Interviewer: The target is an HTH cro/C1-type domain-containing protein, with this sequence: MKIKNQVREHREKKEITQEQLSRELDVSRQTVNSIENGKYNPSLELALKIAEAFNTEVEKIFQLEK

The starting antibody Fv, numbered sequentially along each chain, is: VH: QVQLVESGGGVVRPGRSLRLSCAASGFTVSSDIMNWVRQAPGKGLEWVAYITSLLSGKYYRDSVKGRFTISRDDSKNTLYLQMNSLRTEDTAVYYCAREVYTYDDSSGPENVELVWGLGTTVTVSS VL: DIVMTQSPLSLSVTPGEPASISCRSSQSLLDDDGDDLLDWYLQKPGHSPQLLIYLAPNNFSGVPDRFSGSGSGTEYTLKISRVEAEDVGVYYCMQRTIRSLTFGQGTKLEIK

Modelled complex:
């Protein structure tokens, strides 16, 4: 069972770059890119940080894929 | 024009504390990722700490963790570095630096600019 | 820790002549996306450092074409095809990872 996410959509809505988001989250730009492309699922801690950075609930960014 | 002015440097003995200030103008300090960067005499520039804008997360180089605290006061538009338990290897010119990004909704290479202050000198010696 | 080593540390150039500054890192600065995380800054006398080159070969907005960056991995070069009086200052290379920003010692450029 995979996790889908809308990290790219939220980032683009705030008009910030992958590099800026990576600095906000204290991760590599590659990590942000891999999450956005579905190649890598974040840890729970990182997912909660992402939700807080976008000021929304984690369930609105990350969902189980059917 | 100068948008960042550091102050609070001085000469102190090891084990003492100093608080550095970085007064900002022309932008709101809480809106951007802000850094402290230092340069020891005859050495390269060395990142010390940064504070994020969205999460207000605080990150430090290992050699200063637990001794230094980055913070900001939005009412004074000022970034701070509280330096405790100072050591001789902390002797340096300290700069604050603003991260300025240009958004173009690309996932490719992006320019990010560090915009620097003028620096303030800290000397730790017995 | 990434050590950044610049050479030369001082350079005296006749106006109109080329200049070249090298920067070597103790570790590769090439990320998995193929970007070299290496920037160049110039600090003119009495001014704050200003960005010249980002991600190795890319000129920042407004930087003249006589400045060019090259290199990859651990070895990088900043070239000025024809030095002008306004180019005087200290040039720094900087690597940028998310946890550590490391700079070279600086290269002071002077006019003969």

Designer: Every structure here, and every gain, loss or lack of change, is a computational estimate rather than a measurement.

Interviewer: The first variant is heavy-chain Tyr101→Phe, in CDR-H3, where the tyrosine rests against the target's Glu19 and Gln20. What happens without the hydroxyl?

Designer: The substitution is predicted to be tolerated, with no gain, so the starting design remains the parent. Phenylalanine lies against the same two residues, which suggests that the ring makes the contact and the hydroxyl adds little.

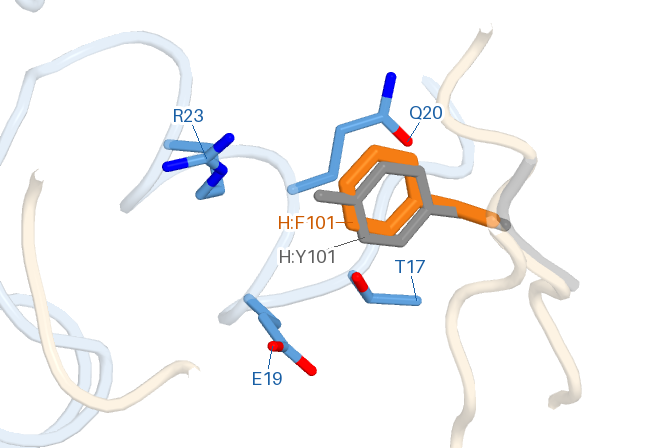
Heavy-chain Tyr101→Phe, with the old side chain in gray, the new one in orange, and target Thr17, Glu19, Gln20 and Arg23 in blue. Dashes in these pictures mark polar contacts in a single prediction; only those that persist from model to model count as bonds in the text.

Interviewer: In the same loop, heavy-chain Ser107 only grazes target Gln18. What does Ser107→Thr do?

Designer: Predicted binding stays about level, and the parent stands. Threonine also just brushes Gln18, so its extra methyl group probably finds little to engage.

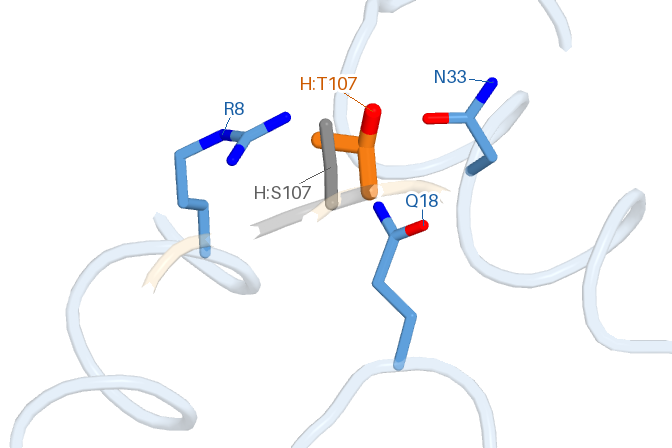
Heavy-chain Ser107→Thr, with target Arg8, Gln18 and Asn33.

Interviewer: Light-chain Asp35, in CDR-L1, has no consistent contact with the target. How does Asp35→Trp fare?

Designer: It is expected neither to help nor to hurt, and is not kept. Tryptophan skims target Arg29, while light-chain Asp31 gains contact with target Gln30. The large ring apparently covers too little of the target to matter.

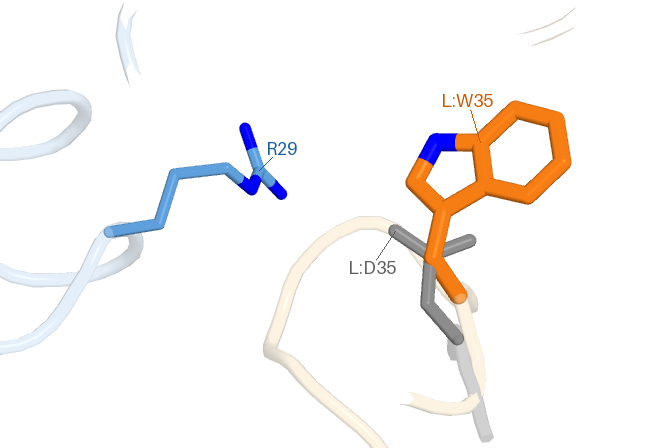
Light-chain Asp35→Trp, with target Arg29.

Interviewer: Next is heavy-chain Leu54→Lys/Tyr101→Lys. Leu54, in CDR-H2, touches target Lys14, Glu24 and Ala53, and its backbone hydrogen-bonds to Glu24. Tyr101 lies on target Glu19 and Gln20. What do two lysines do?

Designer: This variant is a far poorer predicted binder, so the parent stays. No reliable bound arrangement emerges, leaving no new contacts to interpret. Lysine at 54 might be repelled by target Lys14, and lysine at 101 gives up a flat ring, but neither can be singled out.

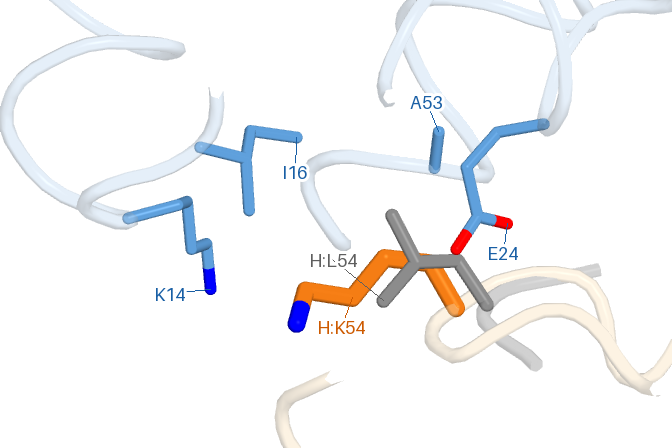
Heavy-chain Leu54→Lys, with target Lys14, Ile16, Glu24 and Ala53.

Interviewer: What about heavy-chain Tyr101→Gln alone, replacing the ring over target Glu19 and Gln20 with an amide?

Designer: That is expected to be a weaker binder, and is set aside. Glutamine touches target Thr17 and Gln20 and hydrogen-bonds to Thr17, but leaves Glu19. Heavy-chain Thr52 and the Leu55 backbone gain hydrogen bonds to target Glu24, yet heavy-chain Ile33, Leu55 and Tyr103 lose their packing against target Glu24, Lys49 and Ile16, respectively. The new hydrogen bonds seem not to repay the lost packing.

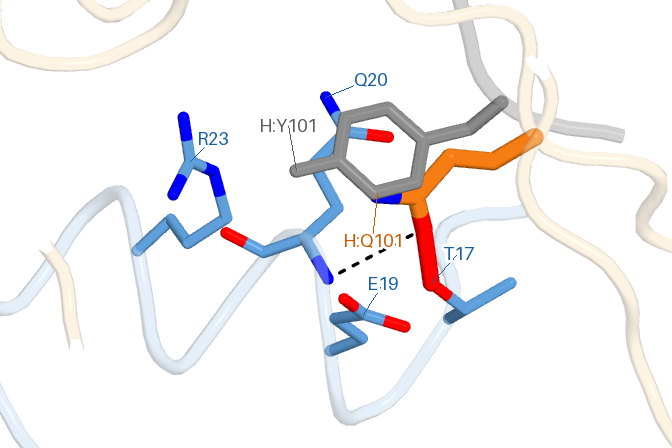
Heavy-chain Tyr101→Gln, with target Thr17, Glu19, Gln20 and Arg23.

Interviewer: Heavy-chain Leu55, in CDR-H2, leans on Lys49, Glu52 and Ala53 in a target helix. What follows from Leu55→Asn?

Designer: It is predicted to be tolerated, without displacing the parent. Asparagine keeps only the Glu52 contact, and light-chain Asp31 picks up target Gln30. The leucine's wider hydrophobic contact therefore looks dispensable.

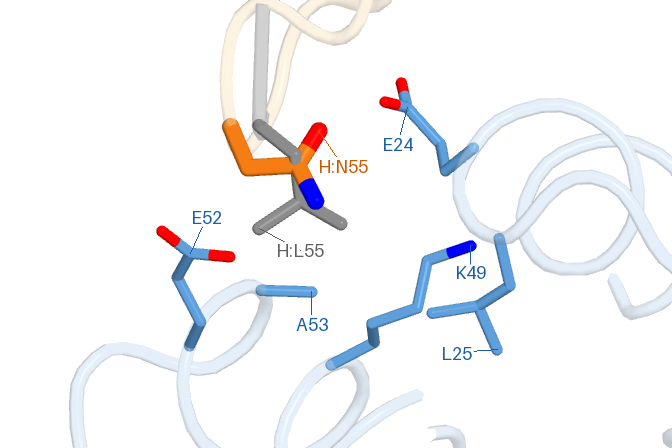
Heavy-chain Leu55→Asn, with target Glu24, Leu25, Lys49, Glu52 and Ala53.

Interviewer: And heavy-chain Leu55→Ile/Tyr101→Phe, changing both the leucine on that helix and the tyrosine on target Glu19 and Gln20?

Designer: The pair is expected to bind about as well as the parent, which stays. Isoleucine keeps all three of leucine's partners, and phenylalanine keeps both of tyrosine's while adding target Arg23. These conservative substitutions probably present much the same surface.

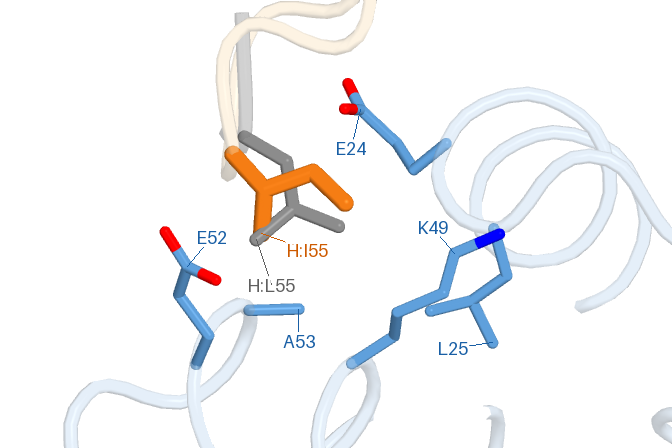
Heavy-chain Leu55→Ile, with target Glu24, Leu25, Lys49, Glu52 and Ala53.

Interviewer: Heavy-chain Asn35, in CDR-H1, hydrogen-bonds to target Arg23. What is the effect of Asn35→Glu?

Designer: There is essentially no predicted change, so asparagine remains. Glutamate does form a salt bridge with Arg23. However, heavy-chain Glu99 already pairs with that arginine, and the cost of taking another charge out of water at this spot may cancel the attraction.

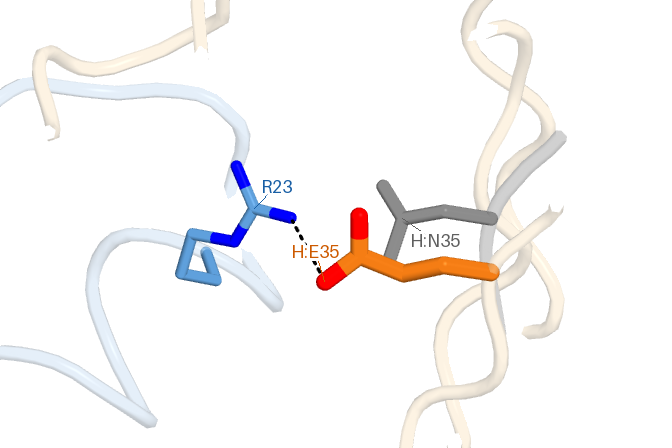
Heavy-chain Asn35→Glu, with target Arg23.

Interviewer: Back to light-chain Asp35, which lacks a regular partner on the target. What about Asp35→Gly?

Designer: Removing the side chain is predicted to be neutral, and is not carried forward. Glycine makes no lasting contact either. With both tryptophan and glycine tolerated, this position seems to matter little in this parent.

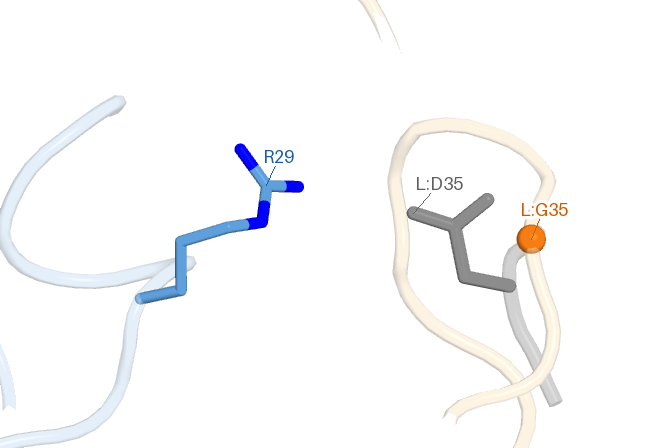
Light-chain Asp35→Gly, with target Arg29.

Interviewer: Heavy-chain Thr52, in CDR-H2, sits against target Glu24. How does Thr52→Gln compare?

Designer: It is a comparable predicted binder, so the parent is unchanged. Glutamine keeps that contact and hydrogen-bonds to the target backbone at Arg23 and Glu24, while heavy-chain Leu55 reaches target Leu25. The contacts alone do not explain why this brings no gain.

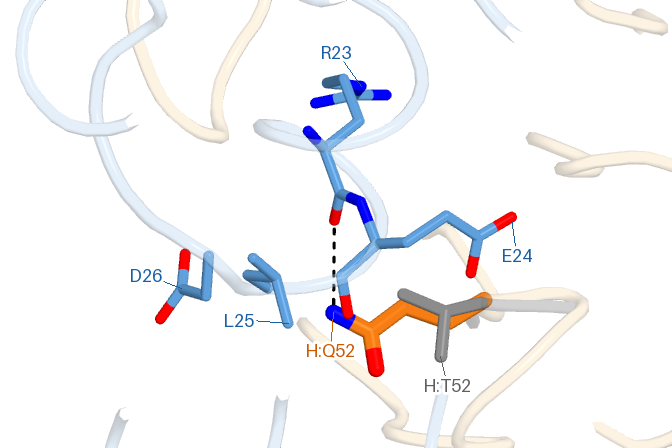
Heavy-chain Thr52→Gln, with target Arg23, Glu24, Leu25 and Asp26.

Interviewer: Next is heavy-chain Leu54→Ile/Tyr101→His. The leucine touches target Lys14, Glu24 and Ala53, and the tyrosine touches target Glu19 and Gln20. What does this pair do?

Designer: It is expected to be a stronger binder, and becomes the parent. Ile54 loses Lys14 but keeps Glu24 and Ala53, along with its backbone hydrogen bond to Glu24. His101 still covers Glu19 and Gln20. Heavy-chain Thr52 and the Leu55 backbone gain hydrogen bonds to target Glu24, and heavy-chain Val112 meets target Glu19.

Those two hydrogen bonds also appear with Tyr101→Gln, so the benefit may lie in gaining them while keeping a ring and its packing at 101. Neither substitution appears alone, so the credit belongs to the pair.

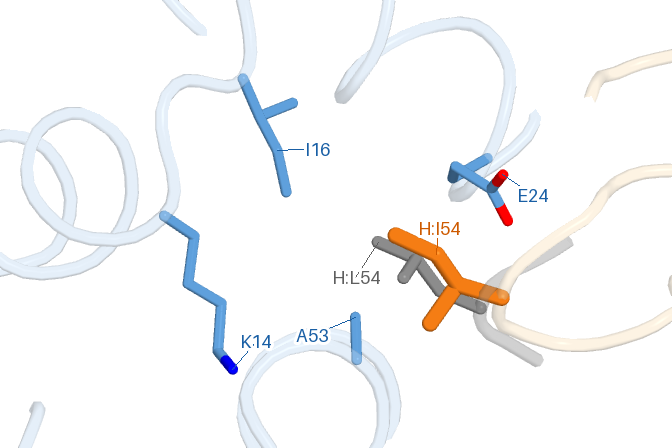
Heavy-chain Leu54→Ile, with target Lys14, Ile16, Glu24 and Ala53.

Interviewer: In this parent, heavy-chain Tyr50 of CDR-H2 lies against target Arg23 and hydrogen-bonds to target Asp26. What happens with Tyr50→Glu?

Designer: The substitution is predicted to be advantageous, and joins the parent. Glu50 forms a salt bridge with Arg23. Heavy-chain Leu55 and Pro109 gain contact with target Glu24 and Arg29, respectively, and light-chain Arg99 hydrogen-bonds to the Arg23 backbone. Hydrogen bonds from heavy-chain Asn35 to Arg23 and from light-chain Asp33 to target Asn33 disappear, as does the heavy-chain Val112 contact.

The charge pairing plausibly outweighs those losses. Since a salt bridge to the same arginine from heavy-chain position 35 is neutral in the earlier parent, placement and surroundings probably matter as well as charge.

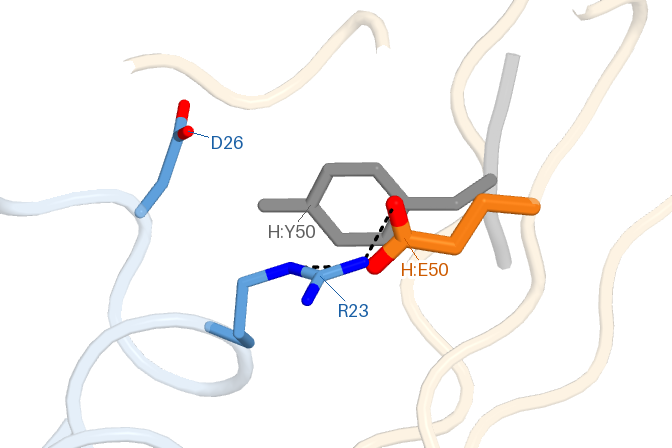
Heavy-chain Tyr50→Glu, with target Arg23 and Asp26.

Interviewer: Now take heavy-chain Ser53→Asn/light-chain Arg99→Glu. Ser53, in CDR-H2, hydrogen-bonds to target Glu24 through both backbone and side chain. Arg99, in CDR-L3, forms a salt bridge with target Asp26 and bonds to the backbone of target Arg23, close to that residue's positive charge. What is the result?

Designer: Together they are predicted to be severely damaging, and the parent is retained. The complex has no dependable modelled geometry, so any reason is tentative. Glutamate could turn attraction to Asp26 into repulsion, and the larger asparagine could disturb the bonds around Glu24. Either or both may be responsible.

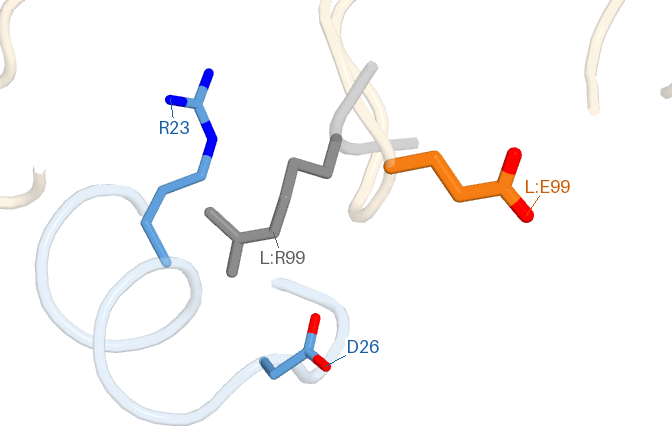
Light-chain Arg99→Glu, with target Arg23 and Asp26.

Interviewer: Light-chain Asp32, in CDR-L1, touches target Gln30. What does Asp32→Glu change?

Designer: Very little in predicted binding, so aspartate stays. Glutamate meets the same Gln30 with the same charge, and its extra length apparently offers nothing useful.

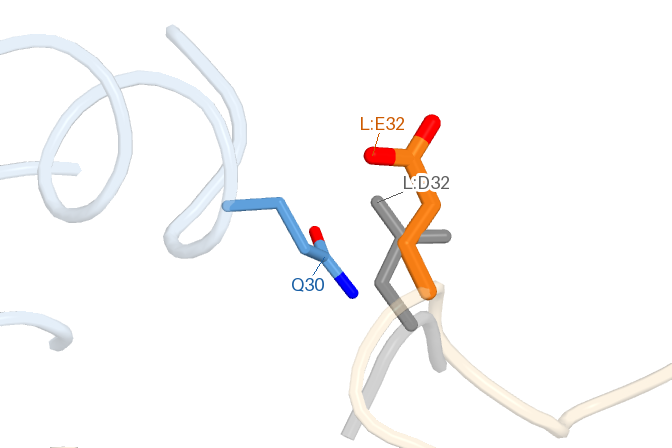
Light-chain Asp32→Glu, with target Gln30.

Interviewer: Light-chain Arg96, in CDR-L3, forms a salt bridge with target Glu19. How does Arg96→His fare?

Designer: It is expected to help, and is carried forward. Histidine hydrogen-bonds to Glu19 and rests against it. Heavy-chain Ile54 and Tyr103 gain contact with target Ile16 and Glu12, respectively. Light-chain Asp35 now forms a salt bridge with target Arg29, which heavy-chain Pro109 no longer touches. The compact ring may let the whole interface settle more favorably, repaying the loss of the original salt bridge.

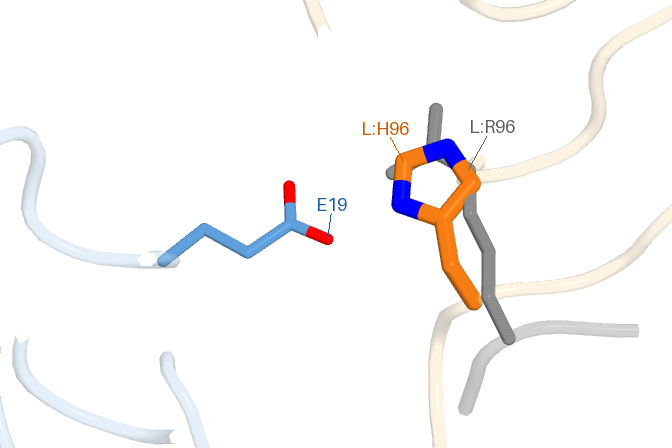
Light-chain Arg96→His, with target Glu19.

Interviewer: Which design is the best overall?

Designer: The one carrying heavy-chain Tyr50→Glu/Leu54→Ile/Tyr101→His and light-chain Arg96→His. It is a far better predicted binder than the starting design, and its interface is modelled with confidence.

Its sequence is: VH: QVQLVESGGGVVRPGRSLRLSCAASGFTVSSDIMNWVRQAPGKGLEWVAEITSILSGKYYRDSVKGRFTISRDDSKNTLYLQMNSLRTEDTAVYYCAREVHTYDDSSGPENVELVWGLGTTVTVSS VL: DIVMTQSPLSLSVTPGEPASISCRSSQSLLDDDGDDLLDWYLQKPGHSPQLLIYLAPNNFSGVPDRFSGSGSGTEYTLKISRVEAEDVGVYYCMQHTIRSLTFGQGTKLEIK

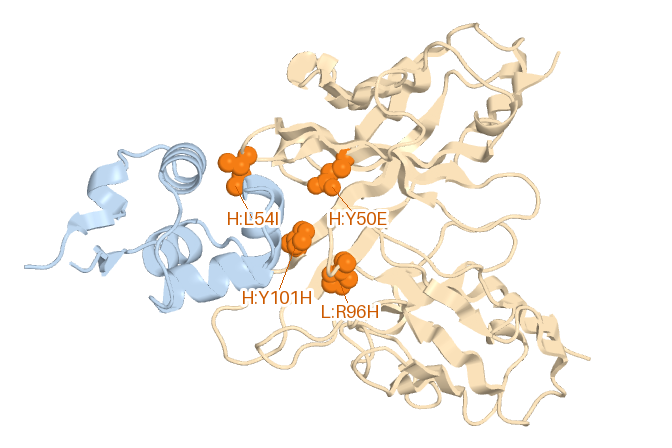
The whole final complex, with the target in pale blue, the binder in pale orange, and side chains that differ from the start as orange spheres.

Interviewer: What does this target want from a binder?

Designer: The predictions favor a close fit around the target helix bearing Glu19, Gln20, Arg23 and Glu24. Arg23 is best served by acids at heavy-chain 50 and 99. Glu24 takes hydrogen bonds from the backbone and small hydroxyl side chains of heavy-chain 52 to 55, with a branched hydrophobic residue at 54. Glu19 and Gln20 suit a ring at heavy-chain 101, and Glu19 favors histidine over arginine at light-chain 96.

Around that center, the best model places heavy-chain Tyr103 over target Glu12 and the Glu15 to Thr17 loop. It pairs light-chain Arg99 with target Asp26, and light-chain Asp31, Asp33 and Asp35 with target Arg29. The side chains at heavy-chain 55 and 107 and light-chain 32 appear to allow some variation.

The predictions argue against glutamine at heavy-chain 101, lysines at heavy-chain 54 and 101 together, and asparagine at heavy-chain 53 combined with charge reversal at light-chain 99. An extra hydrogen bond or salt bridge is not enough in itself: they favor polar contacts that come with well-fitted packing around this helix.